# Nanobody variants against the toxin YoeB

The surface of YoeB covered by this nanobody comprised a largely hydrophobic stretch of β-sheet, an adjoining helix bearing acidic side chains, a central loop and the tyrosine-containing C-terminal tail. YoeB is a bacterial toxin that cleaves messenger RNA.

Target sequence: MKITFVPNGWEDYVYWQTTDRKILKKINQLIDDITRDDPFTGIGKPEPLRHHLSGAWSRRINDEHRLVYLVSDDNLVILSARYHYDP

Starting nanobody: QVQLQESGGGLVQPGGSLRLSCAASGFTERTIYMSWVRQAPGEGREWVSVITESVGLTYYVDSVKGRFTIARDNVKNTLYLLMDSLKSDDTAVYYCAKLAGARTKRLREYWGQGTQVTVSS

The predicted pose of the binder on its target:
Amino acid sequence: MKITFVPNGWEDYVYWQTTDRKILKKINQLIDDITRDDPFTGIGKPEPLRHHLSGAWSRRINDEHRLVYLVSDDNLVILSARYHYDP
Amino acid sequence: QVQLQESGGGLVQPGGSLRLSCAASGFTERTIYMSWVRQAPGEGREWVSVITESVGLTYYVDSVKGRFTIARDNVKNTLYLLMDSLKSDDTAVYYCAKLAGARTKRLREYWGQGTQVTVSS
Repeated sequence: MKITFVPNGWEDYVYWQTTDRKILKKINQLIDDITRDDPFTGIGKPEPLRHHLSGAWSRRINDEHRLVYLVSDDNLVILSARYHYDP
Repeated sequence: QVQLQESGGGLVQPGGSLRLSCAASGFTERTIYMSWVRQAPGEGREWVSVITESVGLTYYVDSVKGRFTIARDNVKNTLYLLMDSLKSDDTAVYYCAKLAGARTKRLREYWGQGTQVTVSS
């Protein structure tokens, strides 16, 4: 599976590299889990964003932060890795 | 106040083409992605296509690949869906949606009111 970071997702990932290594390690674990088998089940309580079929999903990094991603045709697209989704 | 306004829907024959537009106004937040989502009568919503903030990163559901093209005009602040080779199965209300955030340190999803596309012989 290809892994693609959009600019916002890359900025968040880089932010954690210099700010909190435990959060970065959690993000790496979530990415590994997404790419292993079923991208929509696993660790971090995967949930679709508000409208279930919007295409994007989230997994919990911690109470404050979420990994927001899209999976399309063998490509995992990291959209965001910081802040909480607010309905 | 922030708004997404769709237009360009209508009645078209099978094999025909339409261009949907979505004008965005009032947004000051960073866009993460924009998308087109459709809802056929009596069915749930289905995402159709997504474009990320980077130009050239586009994604499509399998049923529309090769027929639909998503595009963004940053000068006009408008999202497009170019639909070719339309089939009766494409009949639905088409919604424009946007995931945005960062200004409030929260991510929010915004939706337009929808535009009807009907493909009928």

None of these nanobodies was made or assayed, so every structure and binding effect is a prediction. Each mutant was built on the running best and compared with it. Residues are numbered sequentially along each chain, not by an antibody scheme.

## CDR3 and the target's tail, with CDR2 at the helix

R108P replaced a CDR3 arginine that only grazed target D86. Predicted binding was about the same, and the edit was not kept. The proline found no lasting partner, suggesting that this side chain contributed little.

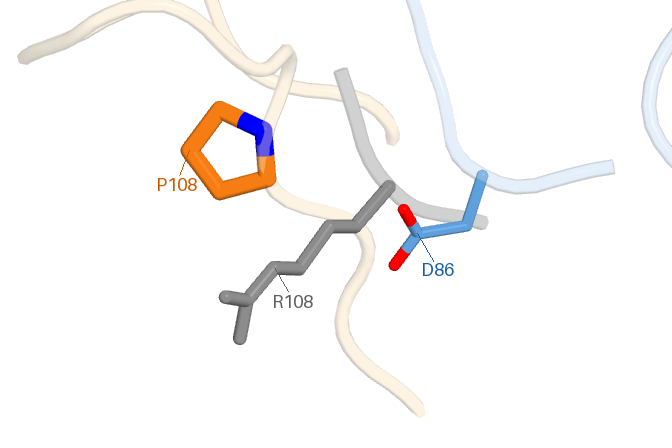
R108P beside target D86, with the old side chain gray, the new one orange and target residues blue. Throughout, dashed lines are the polar contacts of just the one model drawn; only those that persist from model to model count as bonds in the text.

E53V/E109T removed two glutamates: E53 in CDR2 lay against target P7, and E109 in CDR3 packed against and hydrogen-bonded to target Y85. The mutant was predicted to bind worse. It could not be placed reliably on YoeB, so contacts could not explain the loss.

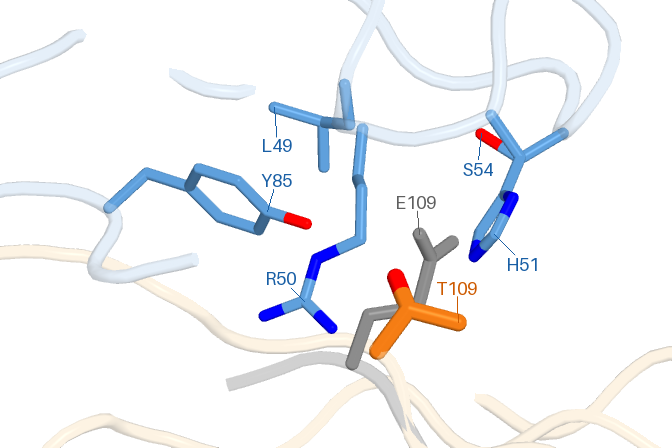
E109T laid onto the earlier pose, near target R50, H51 and Y85.

E53L/K105P changed the same neighbor of target P7, along with a CDR3 lysine resting on target Y83. It too was predicted to bind worse, with no dependable pose. Both pairs removed E53, but neither isolated its effect.

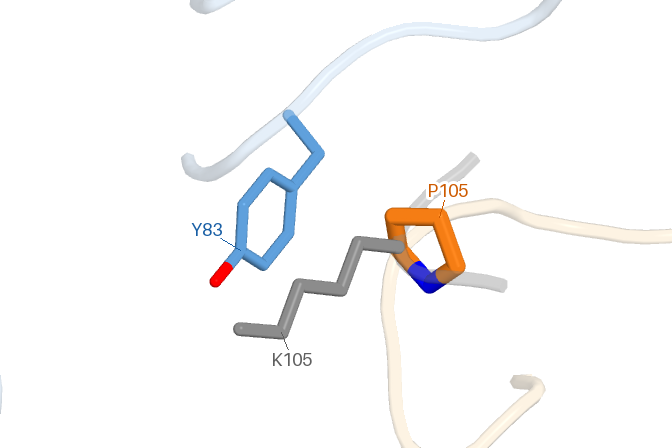
K105P beside target Y83.

G101V/L107W enlarged two CDR3 residues. G101 had no stable contact, while L107 touched target Y85 and shared a backbone hydrogen bond with D86. This mutant was predicted to bind better and became the running best. V101 reached target Y83, and W107 spread across target R66, V68, Y83, H84 and Y85, adding hydrogen bonds to the tail's backbone. Greater nonpolar burial probably helped, though either edit could have been responsible.

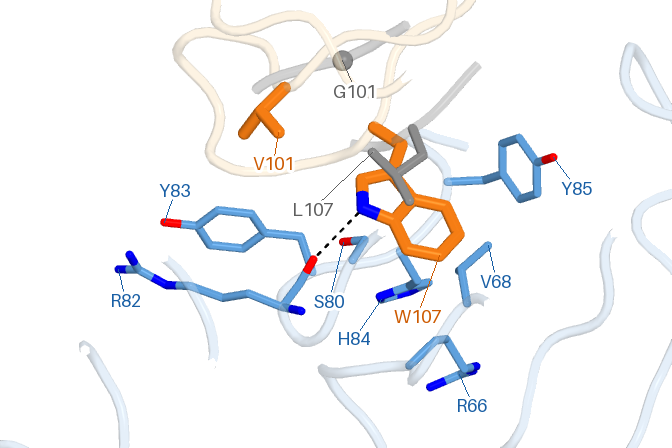
G101V/L107W among target R66, V68, Y83, H84 and Y85.

V101L/W107L exchanged the valine on target Y83 and the tryptophan spanning the tail for leucines. Predicted binding hardly changed, and V101 and W107 stayed. L107 kept only the backbone bond to target D86, and L101 brushed N8 and Y83. Salt bridges from binder K65 and R106 to target D73 and D86, respectively, may have compensated.

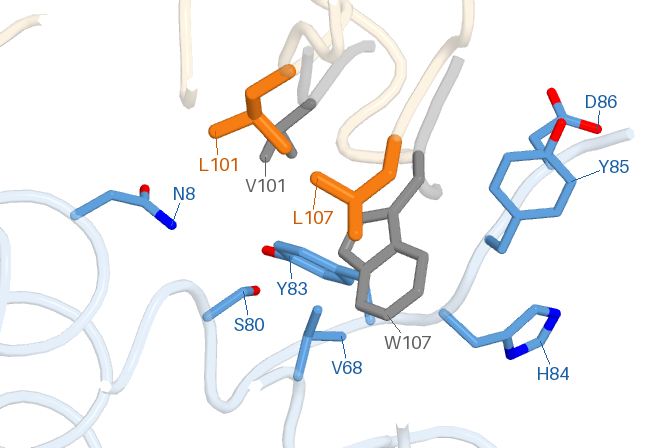
V101L/W107L with target N8, Y83, Y85 and D86.

## CDR1 and CDR2 over the sheet and central loop

I32A/Y59E shortened a CDR1 isoleucine lying against target N8 and L79 and put a charge in place of a CDR2 tyrosine touching target G55. Predicted binding was far worse, and no reliable pose emerged. Stripping two packing side chains at once was a plausible cause.

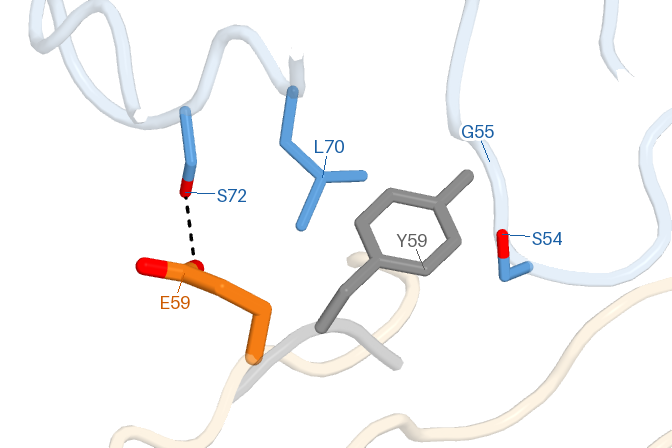
Y59E near target S54, G55, L70 and S72.

T52I altered a CDR2 threonine that touched target V6 and L79. Predicted to bind better, it became the running best. I52 settled against target V77, and binder E109 gained a hydrogen bond to target Y85. Trading a hydroxyl for hydrocarbon likely suited this aliphatic patch.

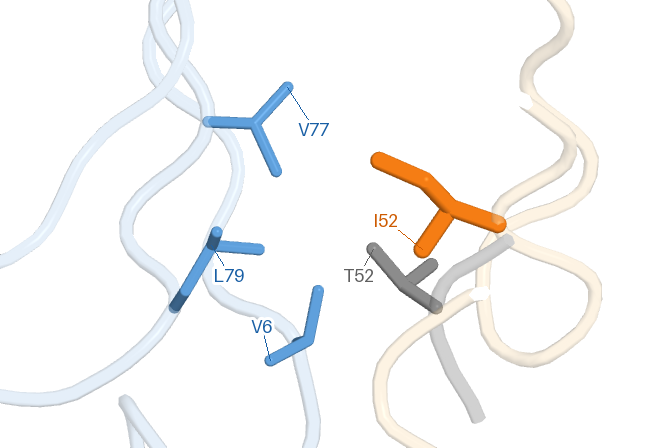
T52I with target V6, V77 and L79.

I52M/E109P replaced that isoleucine on target V77 and the glutamate now contacting target L53 and Y85. The pair was predicted to bind worse. M52 still reached V77, but P109 lay against target H52, without the bond to Y85. That loss, proline's backbone constraint or methionine's flexibility could each have mattered.

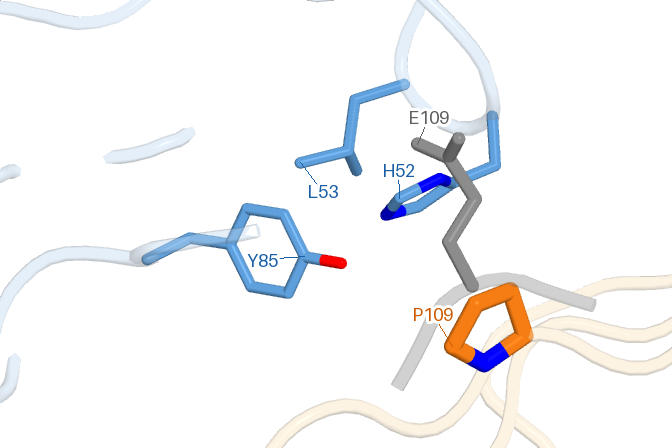
E109P with target H52, L53 and Y85.

In I32M/V50F, the outgoing isoleucine touched target N8 and L79, and the CDR2 valine touched target S54. Binding was predicted to be worse. M32 kept both partners, while F50 met target L70 and binder Y59 lost it. The added ring may have displaced useful packing, although it was never tried alone.

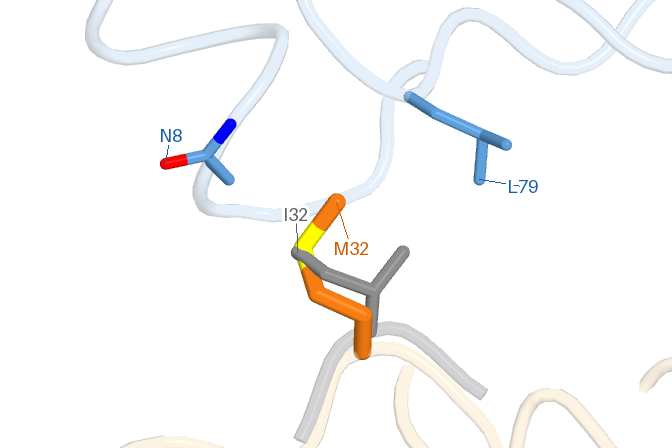
I32M beside target N8 and L79.

I32V/Y33E trimmed the same isoleucine and replaced its CDR1 neighbor, a tyrosine that covered target L53, S54 and L79 and hydrogen-bonded to S54. This mutant was also predicted to bind worse. E33 retained the hydrogen bond without the packing, and V32 scarcely reached L79, suggesting that the polar link could not replace nonpolar coverage.

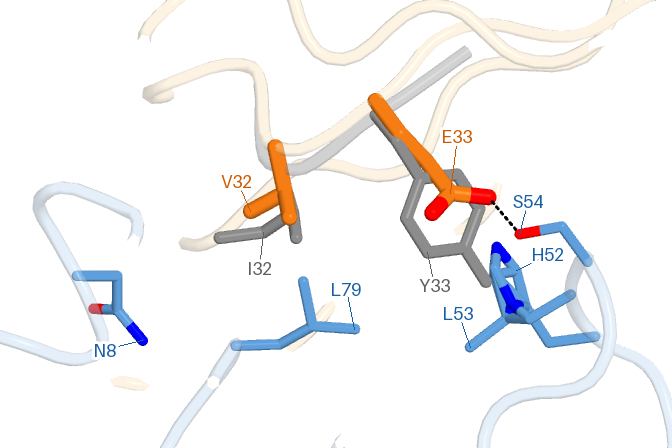
I32V/Y33E with target N8, L53, S54 and L79.

## The acidic helix and the base of CDR3

I32L/K105R made two conservative edits. I32 touched target N8 and L79, while K105 by now hydrogen-bonded to target N8, formed a salt bridge with D12 and leaned on Y83. The prediction was for worse binding. L32 held only N8. R105 kept Y83 but left the helix and approached target R82, where like charges probably repelled.

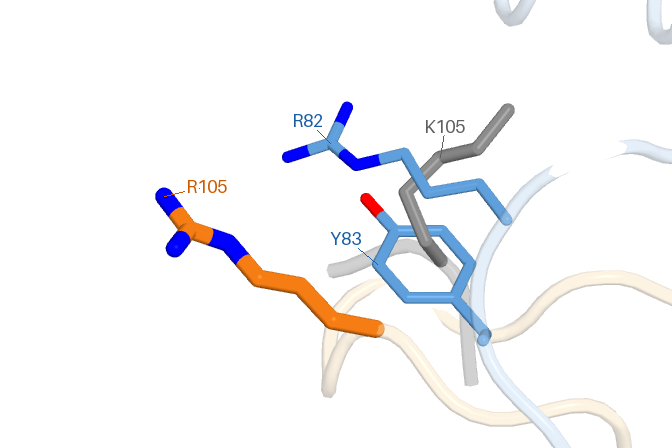
K105R near target R82 and Y83, with the old binder laid onto the new pose.

K105R alone isolated the lysine linking target N8, D12 and Y83. It was likewise predicted to bind worse. The arginine again lost the helix contacts and sat near target R82. Positive charge was apparently insufficient, perhaps because lysine's compact amine fitted where the broader guanidinium did not.

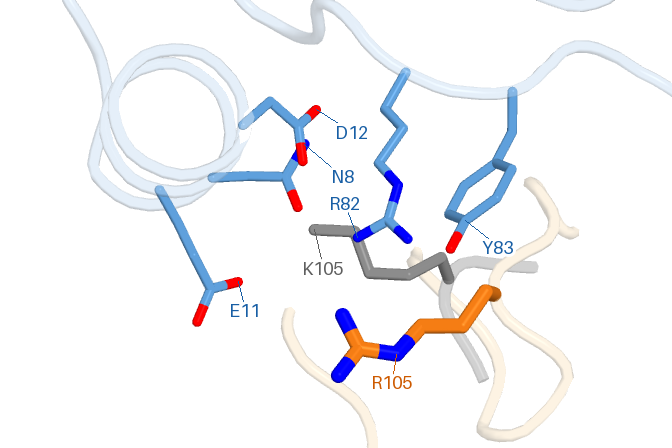
K105R with target N8, E11, D12, R82 and Y83.

A97V enlarged an alanine at the base of CDR3 that lightly touched target L53. Predicted binding worsened. The valine made no persistent contact and nothing else changed at the interface, leaving the result unexplained.

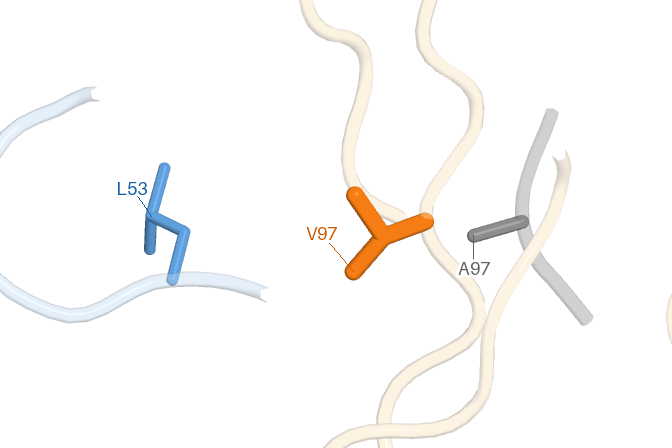
A97V beside target L53.

K105L removed the charge from the side chain engaging target N8, D12 and Y83. The mutant was predicted to bind worse. Leucine preserved only the packing on Y83, which, together with the arginine result, pointed to the polar helix contacts as lysine's contribution.

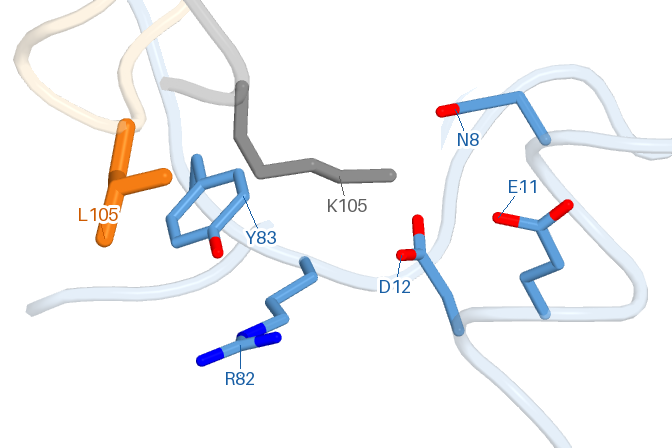
K105L with target N8, E11, D12, R82 and Y83.

## The central loop

V50L lengthened the CDR2 valine next to target S54. It was predicted to bind about equally well and was not carried forward. Leucine kept that contact and added target L70, so reaching L70 from here seemed to offer little.

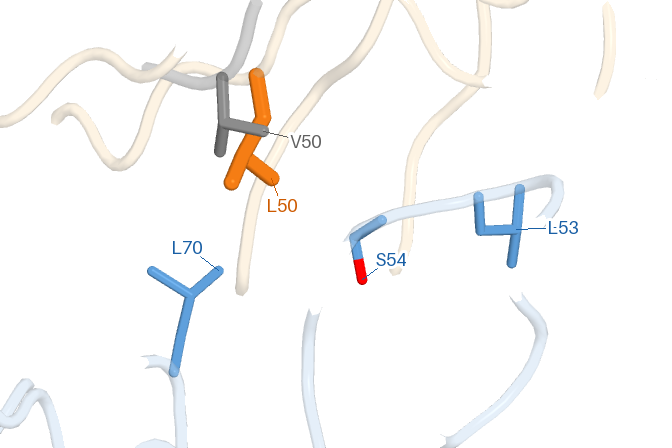
V50L with target L53, S54 and L70.

Y33R/E109F replaced the tyrosine over target L53, S54 and L79 and the glutamate that touched L53 and hydrogen-bonded to Y85. This combination was predicted to bind far worse. R33 bonded to the backbone of target H52 and S54 but abandoned L79, while F109 moved to H52. Binder Y59 also lost target L70. Extra loop contacts apparently could not offset losses on the sheet and tail.

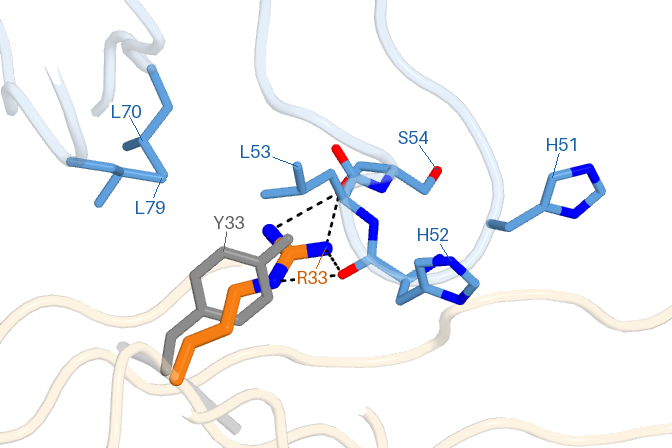
Y33R among target H52, L53, S54 and L79.

## Across the tail and sheet

V101T/W107H introduced more polar residues for a valine grazing target N8 and a tryptophan then lying on target V68, S80 and Y85. Binding was predicted to be worse. T101 still skimmed N8, and H107 hydrogen-bonded to S80 but lost V68. Since two leucines had been tolerated, reduced hydrophobicity across this pair was a likely cause.

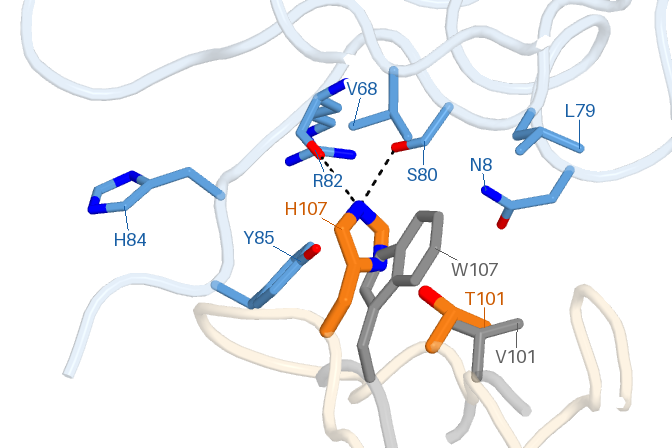
V101T/W107H with target N8, V68, S80 and Y85.

I32L/R106E changed the isoleucine on target N8 and L79 and reversed the charge of a CDR3 residue with no lasting partner. The mutant was predicted to bind better, and both edits entered the running best. L32 touched N8, E106 brushed target Y85, and binder W107 gained target L49. These modest changes did not clearly explain the gain, and neither edit was tried alone.

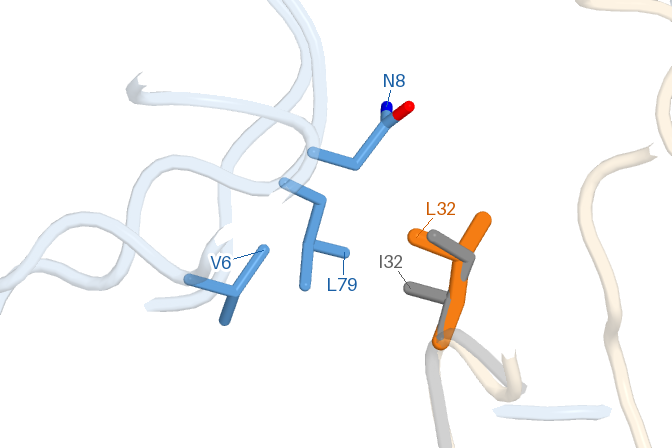
I32L with target V6, N8 and L79.

I52Y/K105R replaced the isoleucine on target V77 and the lysine, which now paired with both target E11 and D12 and also contacted N8, Y83 and Y85. Predicted binding was far worse. The pose shifted: Y52 lay on target L70 and L79, R105 paired with target E64, and binder Y33 and S35 lost their hydrogen bonds to the central loop. The bulky tyrosine may have compounded the arginine's cost.

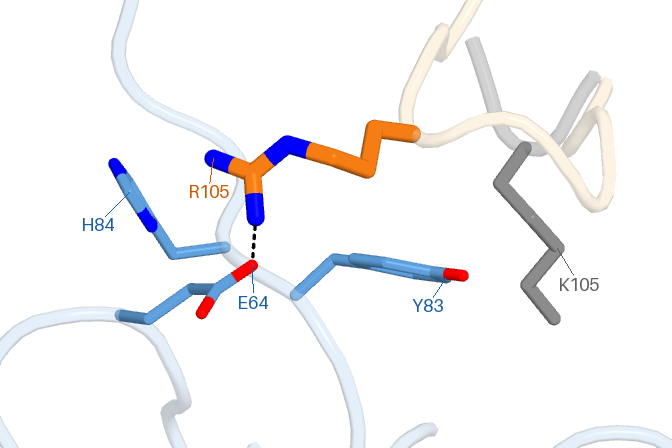
K105R near target E64, Y83 and H84, with the old binder laid onto the new pose.

## The whole interface

The best design carried I32L/T52I/G101V/R106E/L107W and was predicted to bind far better than the start, with a confidently modelled interface.

Final nanobody: QVQLQESGGGLVQPGGSLRLSCAASGFTERTLYMSWVRQAPGEGREWVSVIIESVGLTYYVDSVKGRFTIARDNVKNTLYLLMDSLKSDDTAVYYCAKLAVARTKEWREYWGQGTQVTVSS

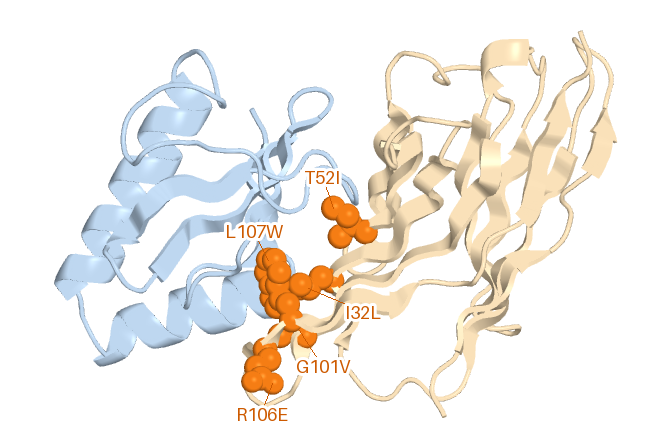
The final complex, with YoeB pale blue, the nanobody pale orange and side chains that differ from the start as orange spheres.

The predictions favored nonpolar coverage of YoeB's sheet with specific polar contacts around it. On the binder, that meant isoleucine at 52 against target V77, tyrosine at 33 across target L53, S54 and L79, and lysine at 105 reaching target N8, E11 and D12. They also favored hydrophobic residues at 101 and 107, with W107 covering target L49, R50, V68, S80 and Y85. Binder Y59 on target L70 and S72, and E109 against target R50, H52 and L53, looked worth preserving. Framework W47, never edited, lay along the central loop.

The evidence was clearest at 52 and 105, where single edits were available. The predictions disfavored arginine or leucine at 105 and valine at 97. In paired edits, they also disfavored charge at 33 or 59, smaller side chains at 32, aromatic bulk at 50 or 52, polar residues at 101 and 107, and loss of the glutamate at 53 or 109.